# Fitting a minibinder to the sheet edge of a bleomycin resistance protein

An exposed β-strand poses a mixed chemical problem: its backbone offers hydrogen bonds, while the aromatic, aliphatic and charged side chains around it need different partners. A 78-residue minibinder faced such a site on the bleomycin resistance protein from Alphaproteobacteria. All structures and outcomes here were computed, and none was checked experimentally.

Target sequence: MTGKFAKAIPLFAAQDIGAAMRWYEERLGFTQRFEYPDYGIISRDDIILNFWLCKDRHIAENTSAYFNVENIDDLYAEFRERSAETRMTEPKDFDYGMREFHIWDLDGNLLRLGQPLPE

Starting binder: MTVRLWLEEGEVVEIDVEELEDGMAELRFEYEGRSYRLRLPAAEASQYLRSIAQAAQQSAEEGREALERMIAAYRRRQ

A model of the two together, with the target as the first chain:
């Protein structure tokens, strides 16, 4: 039998674990799973995100993850409907075959969301 | 310190963790209408909380099951 990777779980930096978890619930529709004072776990659909307590905002501002998504325009519309204040780009098509938009969270972590274009 | 475990539909279990003397800890929480007050070695309490966190990472159902396993293990020692 050959071992294999099963799932990757991005780890983002947060200055306040509870505040970050609530931000994701309110702005991006994540569900909260577990909260320590210095660690948090949230999920939505098939993905899981973790947070570690880090008071240096510069670290969060240089942390990112890429997410393959489905129905990207519906997702964008949902996030905009949840809040006009969420910092995110408009969806765009790229010549390498992906439609993408980007979101900055409360602490400046970057979520890059992408969906393959139809062939 | 307080640890929070979300079960389902927004239900949350808040576990207050207090370090005691002699390397002991006390975990206090409400679950299914009952109040729990578990006194364990601090290392063991920490191990249970890490196990619950790992399970909760997989799903809310597994998080609930991990909490229940901790309760069951504690009761067997009483």
């Amino acid at each position: 039998m050959t071992g294999k990777f099963a799932k990757a779980i991005p780890l983002f930096a947060a200055q306040d674990i509870g505040a970050a978890m609530r931000w994701y619930e309110e702005r991006l529709g994540f569900t909260q799973r577990f909260e320590y004072p210095d660690y948090g776990i949230i999920s939505r659909d098939d993905i899981i995100l973790n947070f570690w307590l880090c008071k240096d905002r510069h670290i969060a501002e240089n942390t990112s993850a890429y997410f393959n998504v489905e129905n990207i325009d519906d997702l964008y519309a949902e996030f905009r409907e949840r809040s006009a204040e969420t910092r995110m780009t408009e969806p765009k098509d790229f010549d390498y075959g992906m439609r993408e938009f980007h979101i900055w969270d409360l602490d400046g972590n970057l979520l890059r969301l992408g969906q393959p274009l139809p062939e | 310190m307080t640890v929070r475990l979300w079960l389902e539909e927004g239900e949350v279990v808040e576990i207050d963790v207090e370090e005691l003397e002699d390397g002991m800890a006390e975990l206090r929480f409400e679950y299914e209408g009952r109040s729990y007050r578990l006194r364990l070695p601090a290392a063991e309490a920490s191990q249970y909380l890490r196990s619950i966190a790992q399970a909760a990472q997989q799903s809310a159902e597994e998080g609930r099951e991990a909490l229940e396993r901790m309760i069951a293990a504690y009761r067997r020692r009483q």

Each set of changes was made to the working design, initially this binder, and only predicted improvements were kept.

## Leucine 5 to tryptophan, alanine 56 to aspartate, glutamine 57 to tyrosine

Binder Leu5 and Ala56 lay against target Phe34, while binder Gln57 touched target Ile9, Ile41 and Ile48 and hydrogen-bonded to Arg33 and Asn50. The predicted verdict was an impaired binder. No reliable pose emerged; added bulk or a charge beside the target's ring may have been responsible.

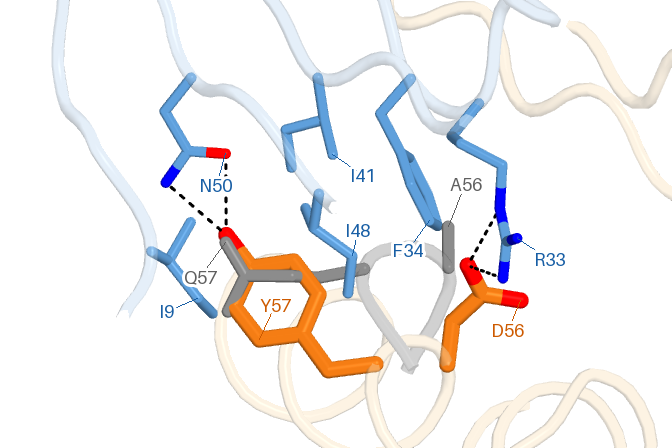
Glutamine 57 to tyrosine and alanine 56 to aspartate (old side chains gray, new orange) near target Arg33, Phe34 and Asn50 (blue). These views use one predicted model apiece and draw its polar contacts as dashes; the text goes by what most predictions agree on, which may be fewer bonds.

## Tryptophan 6 to glutamine, alanine 53 to proline

Binder Trp6 covered target Met21 and Gln32 through Glu35, and binder Ala53 touched target Phe34. This variant was predicted to bind far worse. Its placement was uncertain, plausibly from losing the broad indole ring, putting proline in a helix, or both.

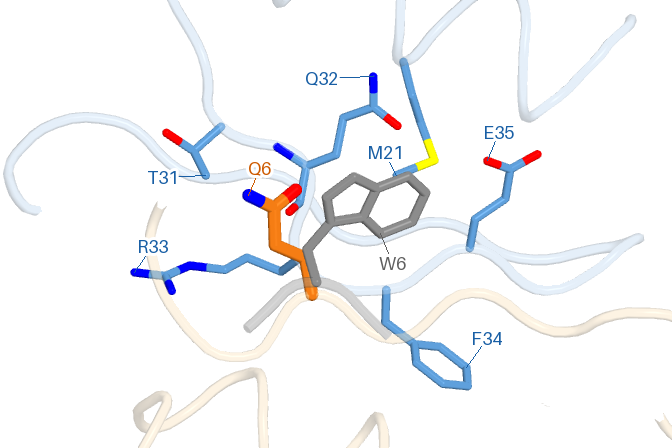
Tryptophan 6 to glutamine beside target Met21, Gln32 and Arg33.

## Methionine 1 to phenylalanine

Met1, opening the binder's first strand, rested on target Pro37. The change was a probable improvement in modelled binding and entered the working design. Phenylalanine kept that contact, and its flat ring probably suited proline better than a flexible chain did.

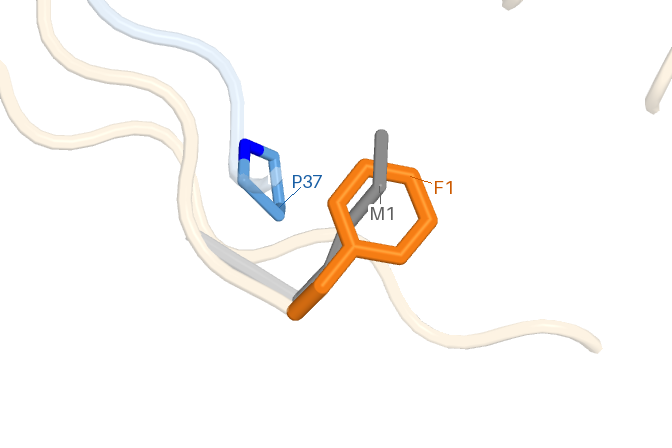
Methionine 1 to phenylalanine beside target Pro37.

## Glutamine 57 to isoleucine

From the binder's first helix, Gln57 reached the target's isoleucine cluster and Asn50. Introducing isoleucine brought a predicted decline in binding. It kept target Ile41 and the backbone hydrogen bond to Arg33 but lost Ile9, Ile48 and Asn50, suggesting that reach and a polar tip both mattered.

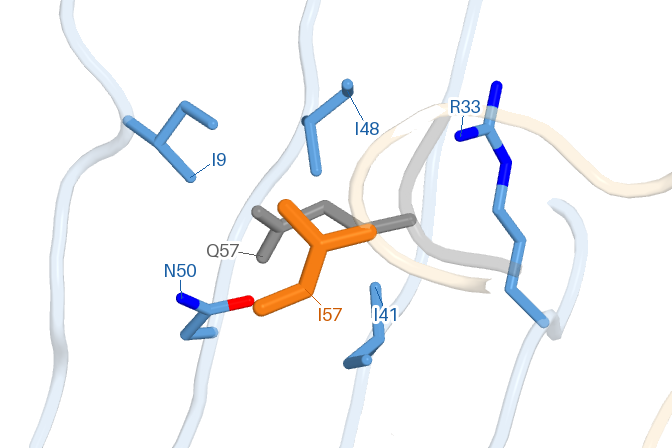
Glutamine 57 to isoleucine near target Ile9, Ile41 and Asn50.

## Glutamine 57 to tyrosine

Binder Gln57 hydrogen-bonded to target Arg33 and Asn50. For tyrosine, the computed verdict was an impaired binder. The ring touched target Ile9, Ile41 and Asn50 but made neither bond, so packing apparently could not replace them.

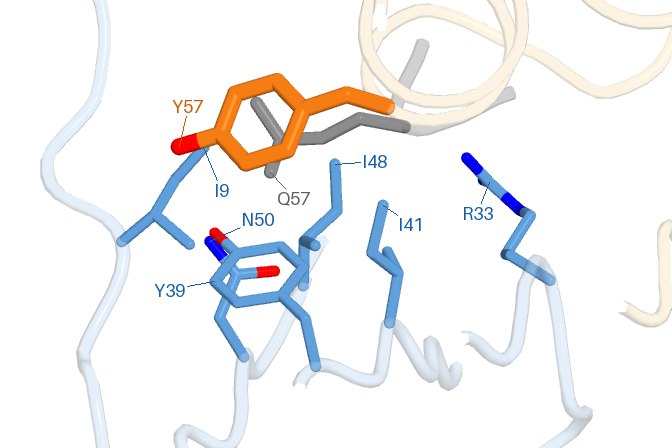
Glutamine 57 to tyrosine near target Ile9, Ile41 and Asn50.

## Tryptophan 6 to asparagine, isoleucine 52 to valine

Binder Trp6 hydrogen-bonded to target Gln32 and Arg33, and binder Ile52 leaned on target Phe34. The variant was expected to bind far worse. It found no dependable pose, perhaps because the smaller side chains offered too little nonpolar surface.

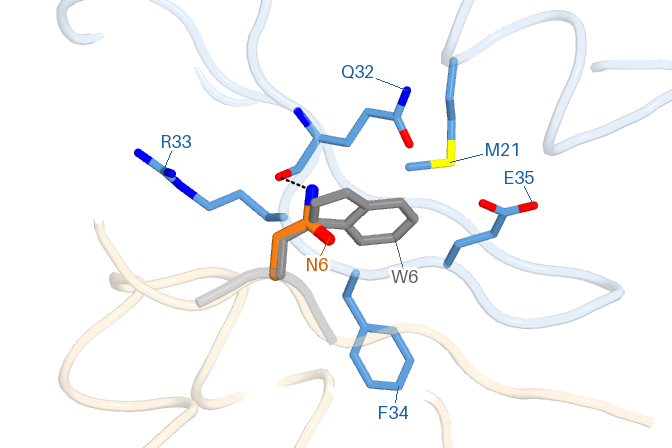
Tryptophan 6 to asparagine beside target Met21, Gln32 and Phe34.

## Phenylalanine 1 to leucine, glutamine 58 to proline

Binder Phe1 sat on target Pro37, while binder Gln58 grazed target Arg33. The prediction was a probable impairment, and a large one. The pose was unresolved. Proline may have distorted the helix, though its effect was not isolated.

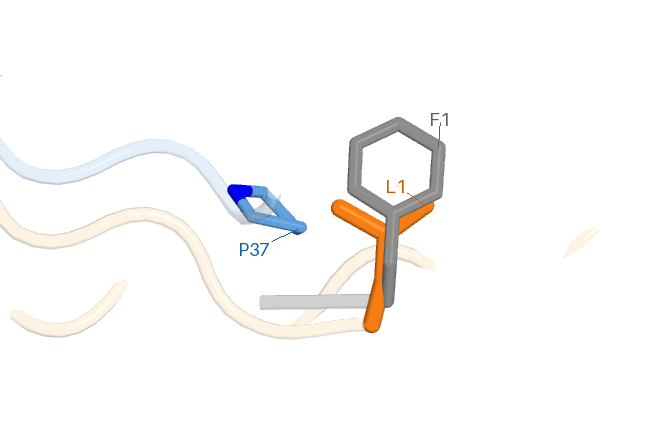
Phenylalanine 1 to leucine beside target Pro37.

## Arginine 50 to lysine, alanine 53 to serine

Binder Arg50 had no lasting target contact, and Ala53 met target Phe34. Introducing both changes gave no real shift in predicted binding, so neither was kept. Lysine stayed unengaged, and serine seemed small enough to preserve the fit against the ring.

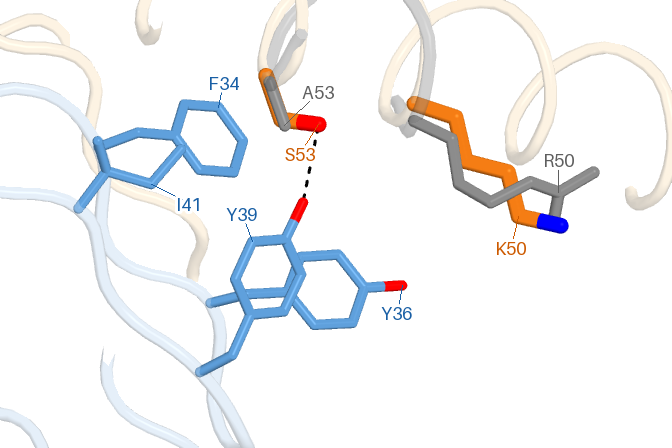
Alanine 53 to serine and arginine 50 to lysine, with target Phe34, Tyr36 and Tyr39.

## Leucine 5 to valine, alanine 53 to serine

Both original binder residues bordered target Phe34. The modelled verdict was an equivalent binder, and the working design stood. Both contacts survived, and hydrogen bonds formed from serine to target Tyr39 and from binder Gln58 to target Arg33. Lost packing on target Met21 and Ile48 may have offset them.

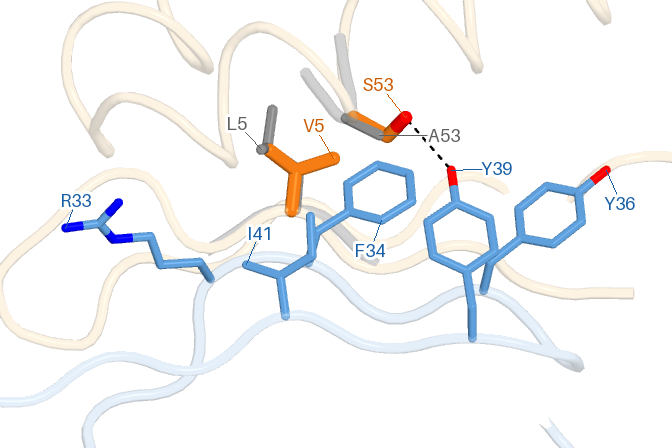
Alanine 53 to serine and leucine 5 to valine near target Phe34 and Tyr39.

## Arginine 4 to phenylalanine, tryptophan 6 to threonine, alanine 53 to tryptophan

Binder Arg4 formed a salt bridge with target Glu35, while binder Trp6 and Ala53 shared target Phe34. This variant was predicted to bind far worse. No trustworthy pose remained; the missing charge, the loss of Trp6 and crowding at position 53 were all plausible causes.

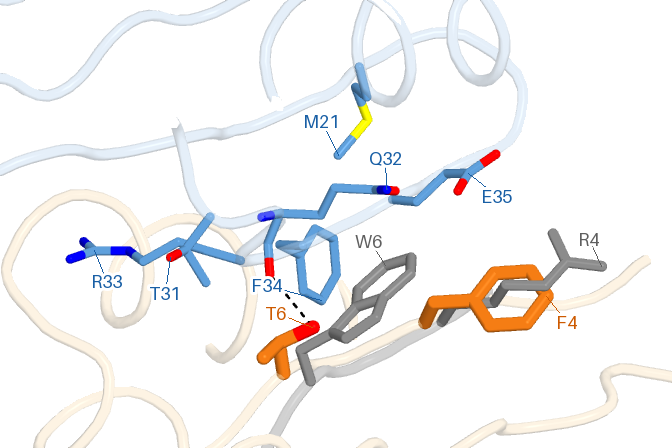
Tryptophan 6 to threonine and arginine 4 to phenylalanine near target Gln32, Phe34 and Glu35.

## Glutamate 18 to arginine, alanine 55 to glycine

Neither Glu18, in the binder's second strand, nor Ala55, in its first helix, consistently touched the target. The pair was a probable improvement in computed binding and was carried forward. Both positions stayed out of contact, while binder Gln58 gained a backbone hydrogen bond to target Arg33 and binder Gln57 lost target Ile48. These shifts did not clearly explain the gain.

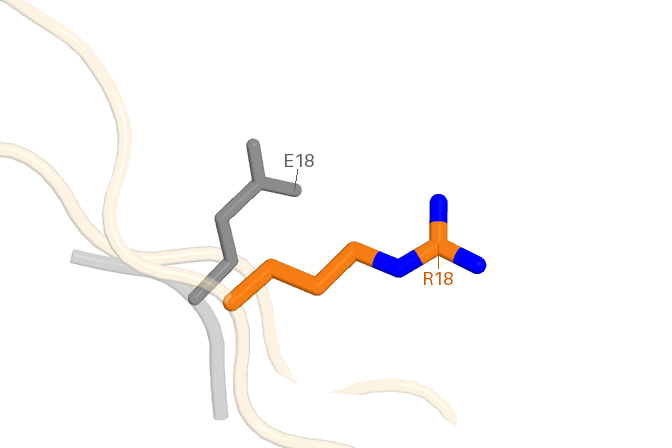
Glutamate 18 to arginine, with no target residue close enough to draw.

## Phenylalanine 1 to leucine, alanine 53 to serine, alanine 56 to valine

Binder Phe1 now touched target Tyr36 and Pro37, and both alanines met target Phe34. Introducing the changes brought a steep predicted decline in binding. Those contacts persisted, but binder positions 56 to 58 lost their backbone hydrogen bonds to target Arg33, and binder Trp6 lost target Met21. Branched valine may have displaced the helix, though it was never tested alone.

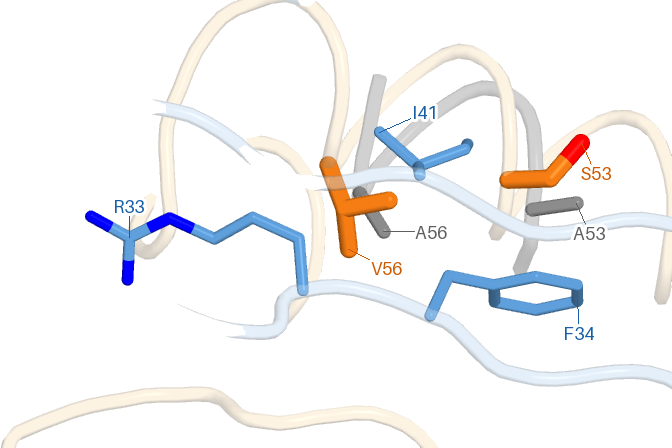
Alanine 56 to valine and alanine 53 to serine near target Arg33 and Phe34.

## Valine 3 to alanine, glutamine 57 to phenylalanine, glutamine 58 to methionine

Binder Val3 touched target Phe34 and Tyr36; both glutamines bonded to target Arg33, and Gln57 also to target Asn50. The predicted verdict was a severely impaired binder. Alanine lost target Phe34, phenylalanine lay against Ile9, Ile41 and Asn50, and methionine only brushed the surface. Thinner packing and lost hydrogen bonds probably combined.

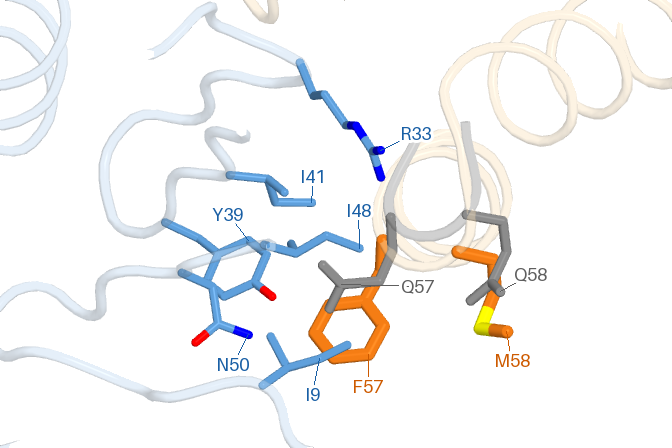
Glutamine 57 to phenylalanine and glutamine 58 to methionine near target Arg33, Ile41 and Asn50.

## Threonine 2 to isoleucine, glutamate 9 to aspartate, arginine 77 to serine

Binder Thr2 skimmed target Glu35 and Pro37; the binder's loop residue Glu9 and second-helix Arg77 made no stable contact. The variant was predicted to bind better and became the working design. Its contacts were essentially unchanged, leaving the gain unexplained.

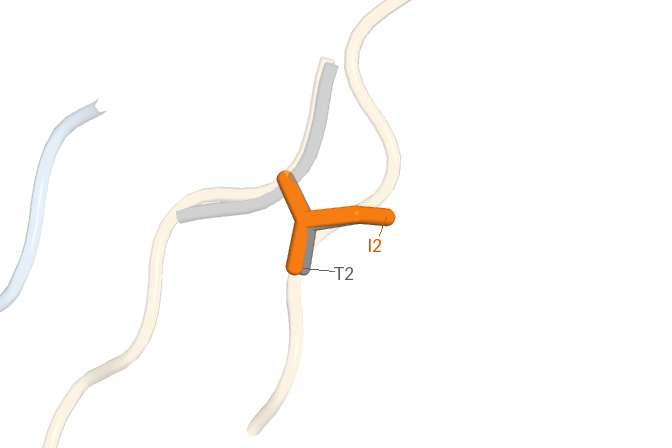
Threonine 2 to isoleucine, with no target residue near enough to show.

## Glutamate 44 to aspartate, serine 51 to alanine

Both residues sat in the binder's first helix without a regular target partner. The prediction was a probable wash, and neither change was retained. The replacements also stayed off the interface, and binder Ala56 stopped packing against target Arg33 at little apparent cost.

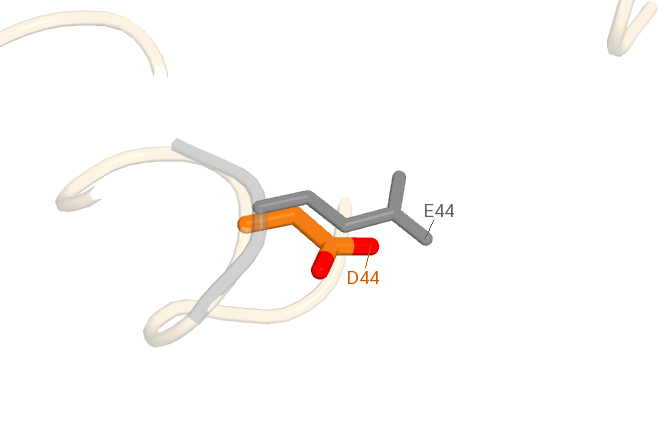
Glutamate 44 to aspartate, with no target residue within drawing range.

## Phenylalanine 1 to leucine, tryptophan 6 to glutamine, glutamine 57 to asparagine

Binder Phe1 covered target Tyr36 and Pro37, Trp6 spanned the target strand, and Gln57 reached target Ile9, Ile41 and Asn50. Introducing these changes produced a large decline in modelled binding. On the target, leucine lost Tyr36, and glutamine lost Met21, Phe34 and Glu35. Asparagine bonded to target Tyr39 and Asn50 but gave up Ile9 and Arg33. Together, the smaller residues probably covered too little surface.

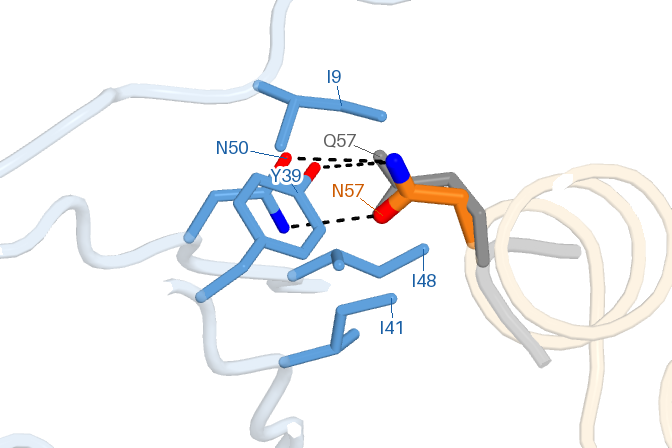
Glutamine 57 to asparagine near target Tyr39, Ile41 and Asn50.

## Arginine 4 to leucine, alanine 56 to glutamate, serine 59 to isoleucine

Binder Arg4 paired with target Glu35, Ala56 nestled against target Arg33 and Phe34, and Ser59 scarcely reached target Arg33. The computed verdict was a greatly impaired binder. It could not be placed reliably, possibly because the salt bridge was gone and glutamate crowded a tight spot.

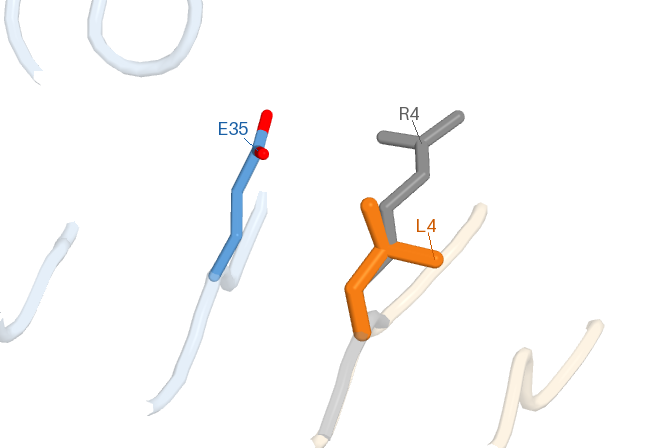
Arginine 4 to leucine beside target Glu35.

## The resulting design and what the target wanted

The best design carried methionine 1 to phenylalanine, threonine 2 to isoleucine, glutamate 9 to aspartate, glutamate 18 to arginine, alanine 55 to glycine and arginine 77 to serine. It was predicted to bind far better than the start, with a confidently modelled interface.

Final binder: FIVRLWLEDGEVVEIDVRELEDGMAELRFEYEGRSYRLRLPAAEASQYLRSIAQGAQQSAEEGREALERMIAAYRRSQ

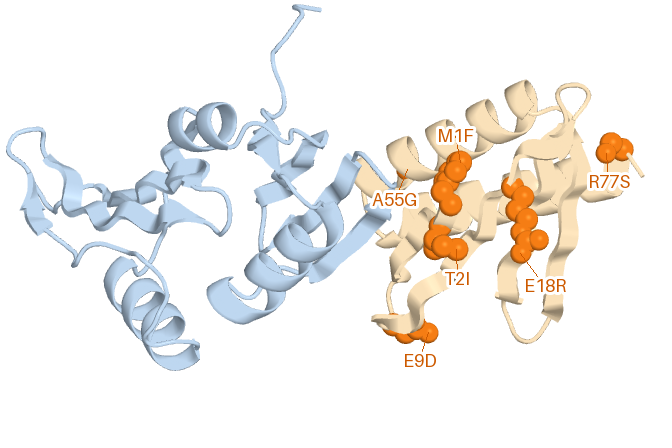
The final complex, with the target pale blue, the binder pale orange and changed side chains as orange spheres.

The predictions favored a binder strand pairing its backbone with target Arg33 and Glu35. That strand carried aromatic Phe1 against target Tyr36 and Pro37, positive Arg4 opposite target Glu35, and broad Trp6 reaching target Met21. Only the Phe1 gain was isolated; Arg4 and Trp6 were always changed alongside other residues.

Around target Phe34, they favored nonpolar side chains at binder positions 3, 5 and 52 and small ones at 53 and 56, tolerating valine at 5 and serine at 53. Binder position 57 did best as glutamine, which combined packing with hydrogen bonds to target Arg33 and Asn50. The predictions argued against isoleucine or aromatics there and, from combined changes only, against shrinking Trp6, removing Arg4's charge, adding bulk or charge at 56, or putting proline in the contacting helix.